# Adapting a nanobody to a mixed acidic and greasy face of an acyl carrier protein

The target is an acyl carrier protein from *Micromonospora*, possibly one domain of a longer chain. Proteins of this family carry growing acyl chains between enzymes. The binder is a nanobody of 125 residues. Every structure and every outcome below is computed: what is given is a predicted shift in binding, and no experiment has measured it.

Target sequence: MDFENTKSVVMDIAKGLDIDVTKITESGDRFDDLDVDSLTVMDLISRVEVAFGIELPDSALNSIESVSGLVDYVAEATA

Starting binder sequence: QVQLVESGGGSVQAGGSLRLSCAASGRTDDILVVAWFRQAPGKERENVAVIRWSGDTTYYAESVKGRFTISRDNAKNTVYLQMNSLKPEDTAVYYCAALPKGQAHYAGFDNYAYWGQGTQVTVSS

Computed backbone of the complex, before any changes:
């Protein structure tokens, strides 16, 4: 799936988890900067995995630190 | 298609410990994650801890970090919540829930599909 469609789905899921997506900018989308705890980040990632029919390995879970990083990974995994 | 049964709830004094179990049966190979939720009287249900079914990755709510530990025994298809240093604020009905693997729908926000019946935890001063 291309980046823009992948991003749209990820952003919709984030809204459903009450993540303040208005804080996401092109240069400021790290989870640490969005003031979300690790449980919310895992919930986001898990819901994205379900929506895209993929399963991220632990190495990817540990390396994804931003919304754009998640979108990039998912877009590549679903290409 | 997945059944979840909680056990291990009860009453304990503050500072005590309890271990909850969540036994899974049925099509357990469809499980992506298992989570513990709790609901105190007059409050909304909240996620407490999550464990990935096929990995070792775990996550915790800030209110329980350092006190609660989630773990899994794959031979028994069972997830545990070890609750230490219990506080009266931990009093709630605790539920385990499972989020199944998806089928690439590229749409929507899927909820946890399988829920246990809950087990009461009561922490008194």
């Amino acid at each position: 799936m291309d980046f823009e469609n992948t991003k749209s789905v990820v952003m919709d899921i984030a809204k459903g988890l009450d993540i303040d997506v208005t804080k996401i900018t092109e240069s400021g989308d790290r989870f640490d900067d969005l003031d979300v705890d690790s449980l919310t980040v895992m919930d986001l990632i898990s819901r994205v995995e379900v929506a895209f029919g993929i399963e991220l390995p632990d190495s990817a879970l540990n390396s994804i630190e931003s919304v754009s990083g998640l979108v990039d990974y998912v877009a590549e995994a679903t290409a | 298609q997945v059944q979840l049964v909680e056990s291990g709830g009860g009453s304990v004094q503050a500072g005590g410990s309890l271990r909850l179990s969540c036994a899974a049966s049925g099509r357990t190979d469809d499980i992506l994650v298992v989570a513990w939720f709790r609901q105190a009287p007059g409050k909304e249900r909240e996620n407490v801890a999550v464990i990935r079914w096929s990995g070792d990755t775990t996550y915790y709510a800030e209110s329980v970090k350092g006190r609660f530990t989630i773990s899994r025994d794959n031979a028994k298809n069972t997830v545990y919540l070890q609750m230490n240093s219990l506080k009266p604020e931990d009093t709630a009905v605790y539920y385990c829930a499972a989020l199944p693997k998806g089928q690439a729908h590229y749409a929507g926000f899927d909820n946890y599909a399988y829920w246990g019946q809950g087990t009461q935890v009561t922490v008194s001063s």

Residues are numbered sequentially along each chain, not by an antibody scheme.

The site poses a mixed chemical problem. Target helices present the nonpolar side chains Leu39, Met42 and Leu61 beside the acids Asp43, Glu49 and Asp58, with Glu55 in a nearby loop. Arg47 is a basic exception, and Ser38, Ser46 and Asn62 add polar groups. A binder must cover the greasy patches while giving the charges suitable partners. In the starting design, which is the first reference, CDR2 lies over Leu39, Met42, Asp58 and Leu61, while CDR3 reaches Arg47, Val50 and Glu55.

## Y112F

Tyr112, in CDR3, rests against target Arg47. The replacement removes its hydroxyl and keeps the aromatic ring. Due to Y112F, the interaction is predicted to be undermined, so the reference stands. Phe112 keeps only marginal contact with Arg47. The ring alone apparently does not hold this contact, and the lost polarity may matter beside a charged residue.

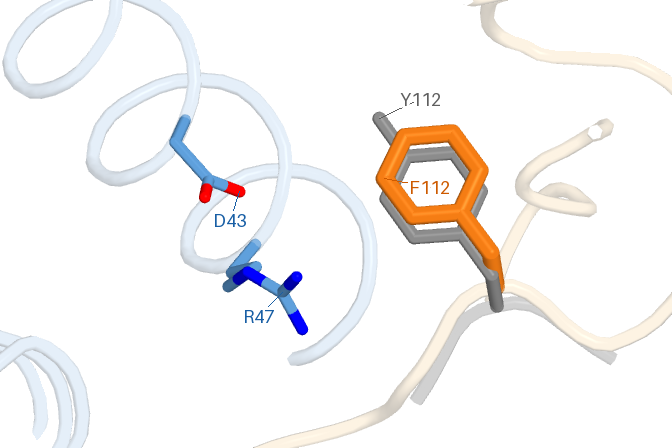
Close-up of Y112F with target residues Asp43 and Arg47; the old side chain is gray, the new one orange and the target's residues blue. In every panel, a dashed line is a polar contact in that particular model; the text goes by what most predictions agree on, which may be fewer bonds.

## L99D

Leu99, in CDR3, packs against Ser46 and Val50 of the target. The replacement puts an acid in place of this nonpolar side chain. Engagement of the target by the L99D mutant is predicted to wane by a large margin, and the reference is kept. Asp99 finds no steady partner, and binder Leu32 loses its packing on Ser46 and Glu49. A likely reason is that nonpolar contact is given up with no polar contact in return.

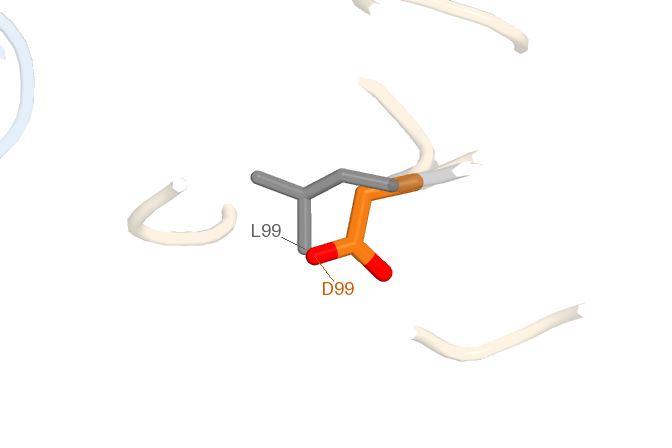
Close-up of L99D, with the old binder laid onto the new pose; no target residue is close enough to be drawn.

## D56S + Y59R + Q103L

Two replacements fall in CDR2. Asp56 forms a backbone hydrogen bond to target Asp58, and Tyr59 packs on Ser38, Leu39 and Met42. The third is in CDR3, where Gln103 has only marginal contact with Val50 and Gly53. The computed annotation for the binder is that this trio makes it bind the target better, and the mutant becomes the reference.

Ser56 keeps the backbone bond and adds a side-chain hydrogen bond to Asp58. Arg59 keeps the packing and gains a hydrogen bond to Asn62, while Leu103 remains marginal. Some CDR3 contacts with Met1 and Ala51 disappear. Removing an acid that faces Asp58 probably helps, but the three effects are not separated here.

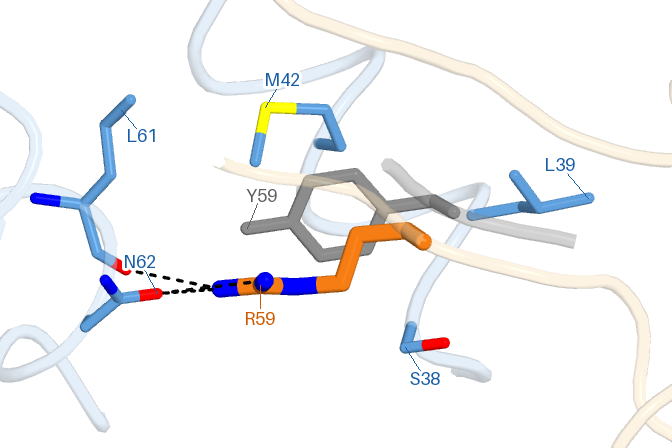
Close-up of Y59R with target residues Ser38, Leu39, Met42, Leu61 and Asn62.

## V50Y + R52H + N111L

In the new reference, Val50 of CDR2 packs on Leu39 and Met42. Arg52, also in CDR2, forms a salt bridge with Glu49 and packs on Leu61. Asn111 of CDR3 hydrogen-bonds to Arg47. With all three replaced, the predicted affinity flag points sharply down, and the mutant is set aside.

Tyr50 retains Met42 and gains a hydrogen bond to Ser46, but loses Leu39. His52 still hydrogen-bonds to Glu49, and Leu111 packs on Arg47. The weaker charge of histidine is one plausible cost against an acid, though the trial cannot assign the loss to any one position.

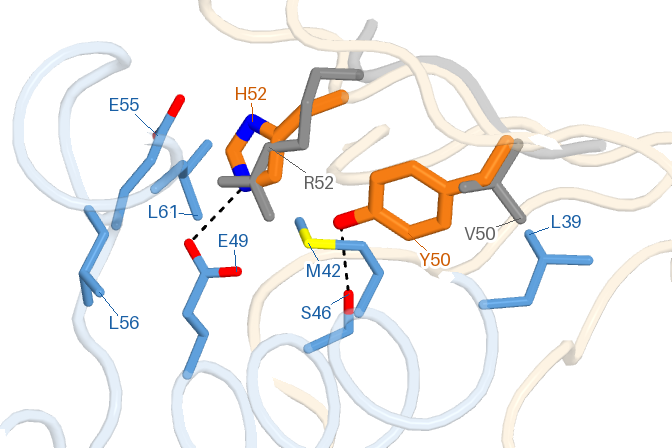
Close-up of V50Y and R52H with target residues Leu39, Met42, Ser46, Glu49, Glu55, Leu56 and Leu61.

## G55Y + L103I

Gly55, in CDR2, sits at the margin of Asp58, and Leu103 at the margin of Val50. One replacement adds a large aromatic side chain; the other only changes the branching of a nonpolar one. Due to G55Y + L103I, the interaction is expected to be undermined, and the reference does not change.

Tyr55 packs on Glu55, Pro57 and Asp58 of the target, and Ile103 gains contacts with Val50 and Ala51. Arg52 even adds a salt bridge with Asp58. Against these gains, Thr57 loses its packing on Leu61. The contact changes alone do not explain the decline.

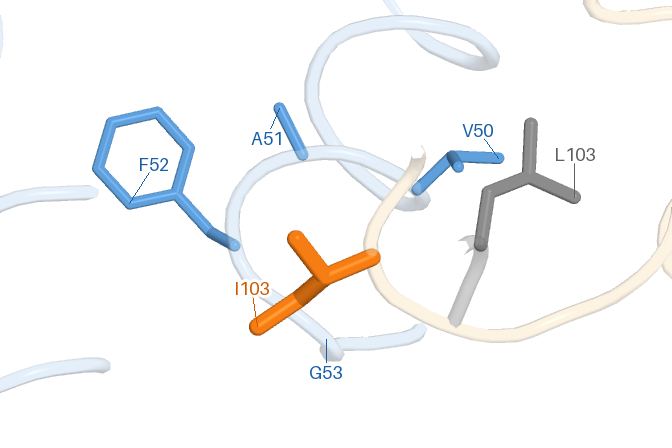
Close-up of L103I, with the old binder laid onto the new pose and target residues Val50, Ala51, Phe52 and Gly53.

## G55Y

Here the glycine replacement is made alone, from the same marginal position near Asp58. Engagement of the target by the G55Y mutant is predicted to wane, so Gly55 is retained. Tyr55 makes the same new contacts with Glu55, Pro57 and Asp58, and Thr57 again loses Leu61. The tyrosine is therefore enough on its own to cause a predicted loss. Its bulk may disturb the neighboring packing.

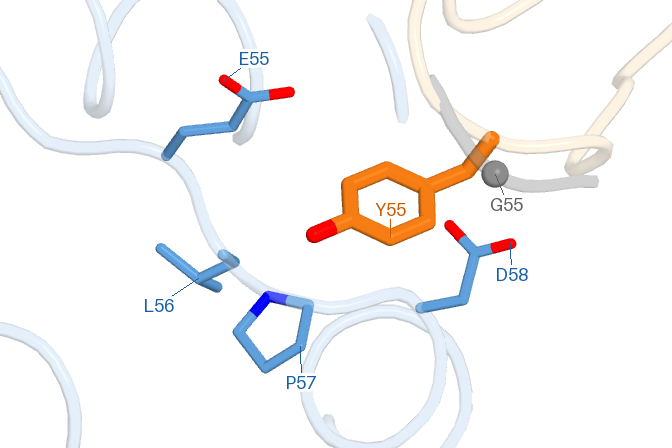
Close-up of G55Y with target residues Glu55, Leu56, Pro57 and Asp58.

## G102S

Gly102 lies in CDR3 and makes only slight contact with target Val50. Serine adds a small polar side chain. The modelled annotation for the binder is that G102S makes it bind the target better, and the mutant becomes the reference. Ser102 has the same slight contact with Val50 as the glycine had, so the contacts offer no explanation for the gain.

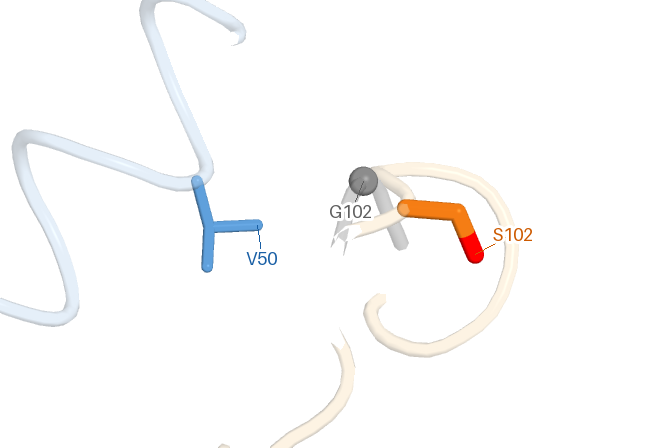
Close-up of G102S with target residue Val50.

## S56D + R59Y + Y106R

Two of these replacements restore starting residues in CDR2. Ser56 makes backbone and side-chain hydrogen bonds to Asp58; Arg59 packs on Ser38 and Met42 and hydrogen-bonds to Asn62. The third replaces Tyr106 of CDR3, which packs on Val50. The computed affinity flag falls steeply, and none of the three is adopted.

Asp56 keeps its backbone bond but now sets a negative charge near Asp58. Tyr59 keeps the packing without the bond to Asn62, and Arg106 still covers Val50. Repulsion between the two acids is a likely contributor, but the share of each replacement is unknown.

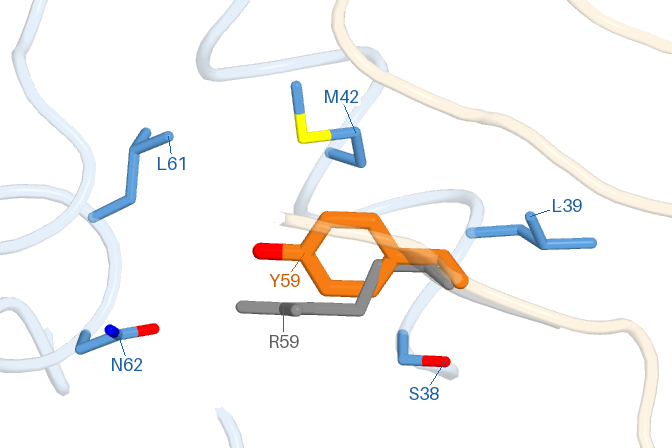
Close-up of R59Y with target residues Ser38, Leu39, Met42, Leu61 and Asn62.

## R52P + S56K + N111G

Arg52 pairs with Glu49 and packs on Leu61, Ser56 holds Asp58 through two hydrogen bonds, and Asn111 packs on Arg47. Due to the combined replacement, the interaction is predicted to be badly undermined, and the reference remains in place.

Pro52 has only a faint contact with Met42. Lys56 keeps the backbone bond to Asp58 but not the side-chain one, and Gly111 has little hold on Arg47. Losing the positive charge opposite Glu49 is a probable cost, although three changes are mixed here.

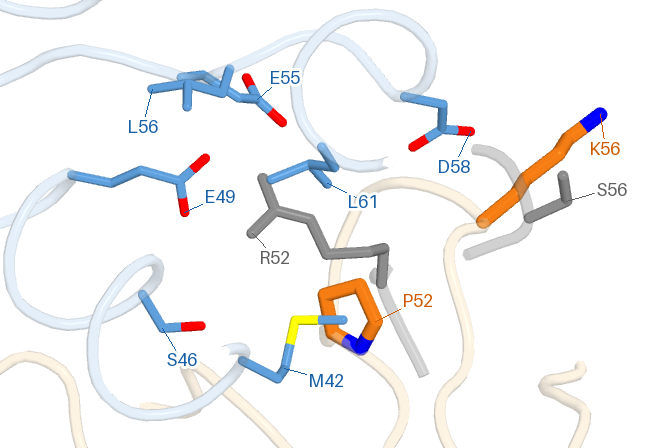
Close-up of R52P and S56K with target residues Met42, Ser46, Glu49, Glu55, Leu56, Asp58 and Leu61.

## R59Y + K101L

Arg59 again contributes packing on Ser38 and Met42 and a hydrogen bond to Asn62. Lys101, in CDR3, forms a salt bridge with Glu55. Both positive side chains are replaced by uncharged ones. Engagement of the target by this mutant is predicted to wane strongly, and both residues are kept as they were.

Tyr59 gains Leu39 but loses Asn62, while Leu101 turns to Ile54. Removing two positive charges from a binder that faces several acids plausibly accounts for much of the drop.

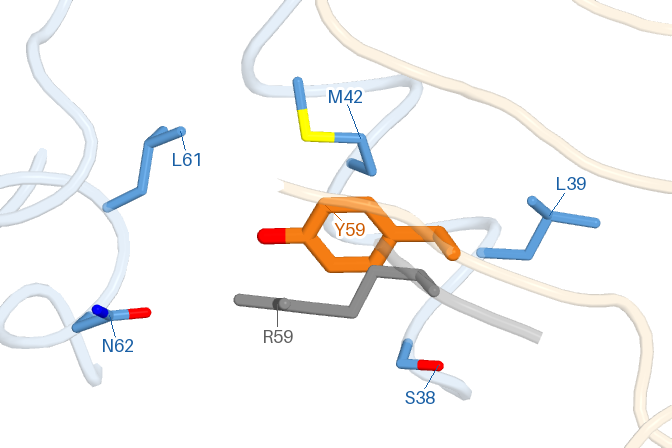
Close-up of R59Y with target residues Ser38, Leu39, Met42, Leu61 and Asn62.

## L32S + R52K + Y106N

Leu32, in CDR1, packs on Ser46, Glu49 and Glu55. Arg52 holds Glu49 and Leu61, and Tyr106 packs on Val50. The predicted annotation for the binder is that these replacements together make it bind the target far worse, so the reference carries on.

Lys52 preserves the salt bridge with Glu49 and packs on Met42 and Leu61. Ser32, however, has only weak contact with Ser46 and Glu49, and Asn106 leaves Val50. The salt bridge between Lys101 and Glu55 is also lost. The smaller side chains at positions 32 and 106 probably cover less of the target.

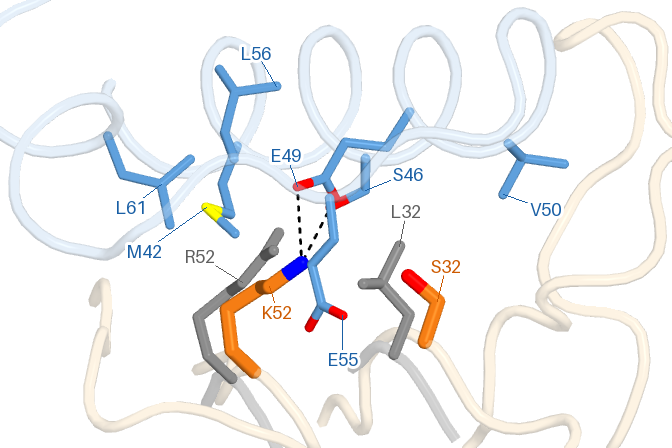
Close-up of L32S and R52K with target residues Met42, Ser46, Glu49, Val50, Glu55, Leu56 and Leu61.

## L99D in the current reference

The leucine-to-aspartate replacement returns in a changed background, where Leu99 packs on Ser46. The modelled affinity flag is flat: binding is about the same, and the reference keeps its leucine. Asp99 now forms a salt bridge with Arg47, and Tyr106 also packs on and hydrogen-bonds to Arg47. The new pairing of opposite charges may offset the lost nonpolar contact, which was not possible when Asp99 had no partner.

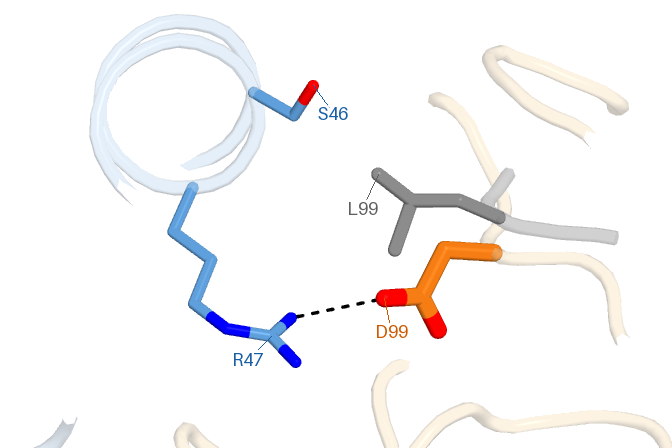
Close-up of L99D with target residues Ser46 and Arg47.

## V50R + T57N + L103G

Val50 packs on Leu39 and Met42. Thr57, in CDR2, makes backbone and side-chain hydrogen bonds to Asp58 and packs on Leu61. Leu103 lightly touches Val50 and Ala51. Due to these three replacements, the interaction is predicted to be severely undermined, and the mutant is not carried forward.

Arg50 keeps its packing and adds a hydrogen bond to Ser46. Asn57 keeps Leu61 but loses both bonds to Asp58, and Gly103 has little contact. Binder Ser56, Arg59 and Tyr60 each lose a hydrogen bond as well. The weakened polar network around Asp58 is a likely factor, not a proven cause.

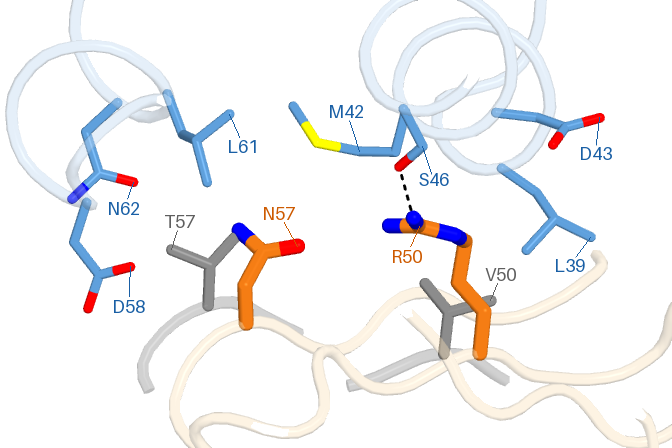
Close-up of V50R and T57N with target residues Leu39, Met42, Asp43, Ser46, Asp58, Leu61 and Asn62.

## R59M

This replacement tests Arg59 alone, exchanging its charged side chain for a flexible nonpolar one. Arg59 packs on Ser38 and Met42 and hydrogen-bonds to Asn62. Engagement of the target by the R59M mutant is expected to wane, and the arginine stays. Met59 packs on Ser38, Leu39 and Met42 but cannot replace the bond to Asn62. Extra greasy contact apparently does not repay the loss of charge and polarity.

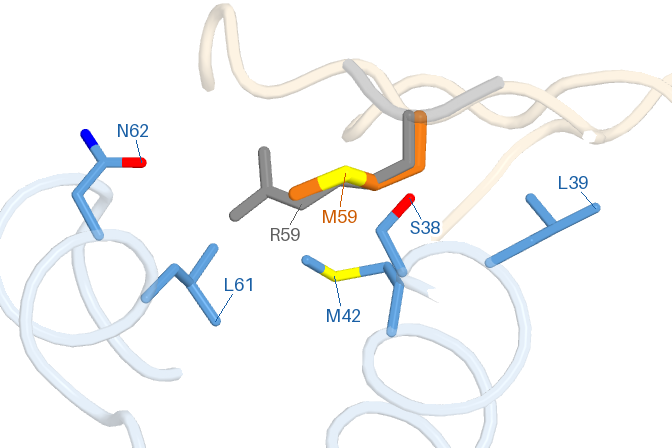
Close-up of R59M with target residues Ser38, Leu39, Met42, Leu61 and Asn62.

## V33Q + L99D

Val33, in CDR1, lies at the edge of Ser46, and Leu99 packs on the same serine. Both nonpolar residues become polar. The computed annotation for the binder is that the pair makes it bind the target better, and this mutant becomes the reference.

Asp99 forms a salt bridge with Arg47 and a hydrogen bond to Ser46. Gln33 makes only slight contact with Met42 and Ser46. Since L99D alone leaves predicted binding level in the same background, the gain depends on including V33Q, but V33Q is never tested by itself.

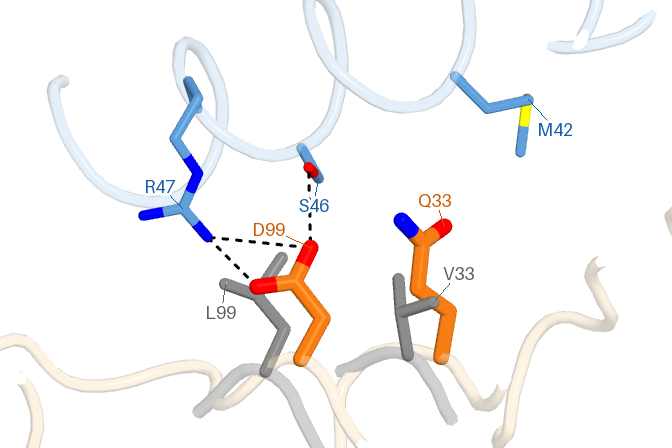
Close-up of V33Q and L99D with target residues Met42, Ser46 and Arg47.

## F109K

Phe109, in CDR3, packs on Ile13, Leu17 and Arg47 in the starting design, but in the current reference it only grazes Arg47. Lysine replaces the aromatic ring with a charged chain. The predicted affinity flag is flat, so the reference is unchanged. Lys109 has no steady contact, and Asn111 loses its contacts with Asp43 and Ser46. Phe109 has little left to lose, but the contacts do not explain why the changes at Asn111 carry no predicted cost.

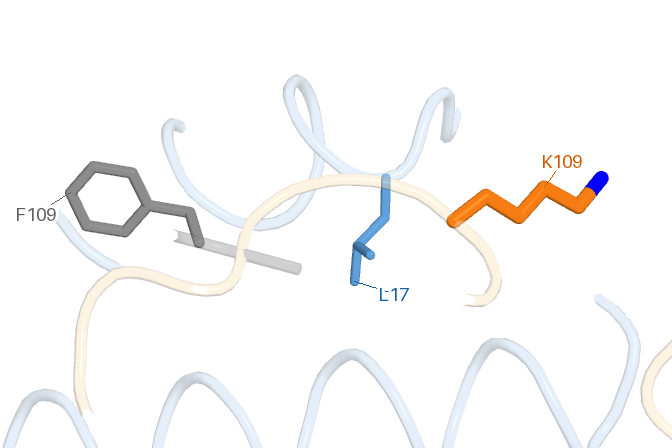
Close-up of F109K, with the old binder laid onto the new pose and target residue Leu17.

## The final design

The best design is the V33Q + L99D mutant, which also carries D56S, Y59R, Q103L and G102S. It is predicted to bind far better than the starting design.

Final binder sequence: QVQLVESGGGSVQAGGSLRLSCAASGRTDDILQVAWFRQAPGKERENVAVIRWSGSTTRYAESVKGRFTISRDNAKNTVYLQMNSLKPEDTAVYYCAADPKSLAHYAGFDNYAYWGQGTQVTVSS

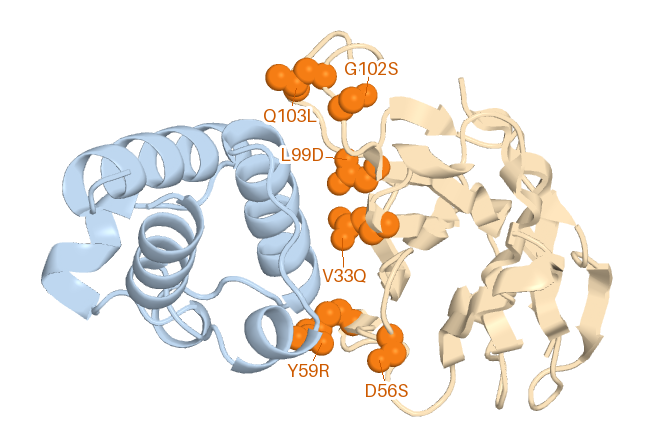
The whole final complex, with the target pale blue, the binder pale orange and the side chains that differ from the start shown as orange spheres.

## What this target wants from a binder

The predictions favor a CDR2 that combines nonpolar cover with positive charge. Position 59 gives the clearest lesson: arginine packs on Ser38 and Met42 and reaches Asn62, and methionine alone is predicted to be worse. Arginine at 52 answers Glu49. Every mutant that replaces it fares far worse, even with lysine, but always alongside other changes. Val50 covers Leu39 and Met42, with the same caution.

Around Asp58, small hydroxyl side chains at 56 and 57 supply hydrogen bonds, and an acid at 56 looks unwise. Gly55 should stay small, since tyrosine alone is predicted to hurt.

In CDR3, Lys101 suits Glu55, and Tyr112 is favored over phenylalanine beside Arg47. An acid at 99 can also serve Arg47, but its value depends on the background: the same replacement is predicted to be harmful, neutral or part of a gain. Leu32 in CDR1 appears useful as nonpolar cover, though it is tested only in a group. Serine at 102 is favored for reasons the contacts do not show.

The main things to avoid are acids facing Asp58, the loss of positive charge near Glu49 and Glu55, and the assumption that more contact means better binding.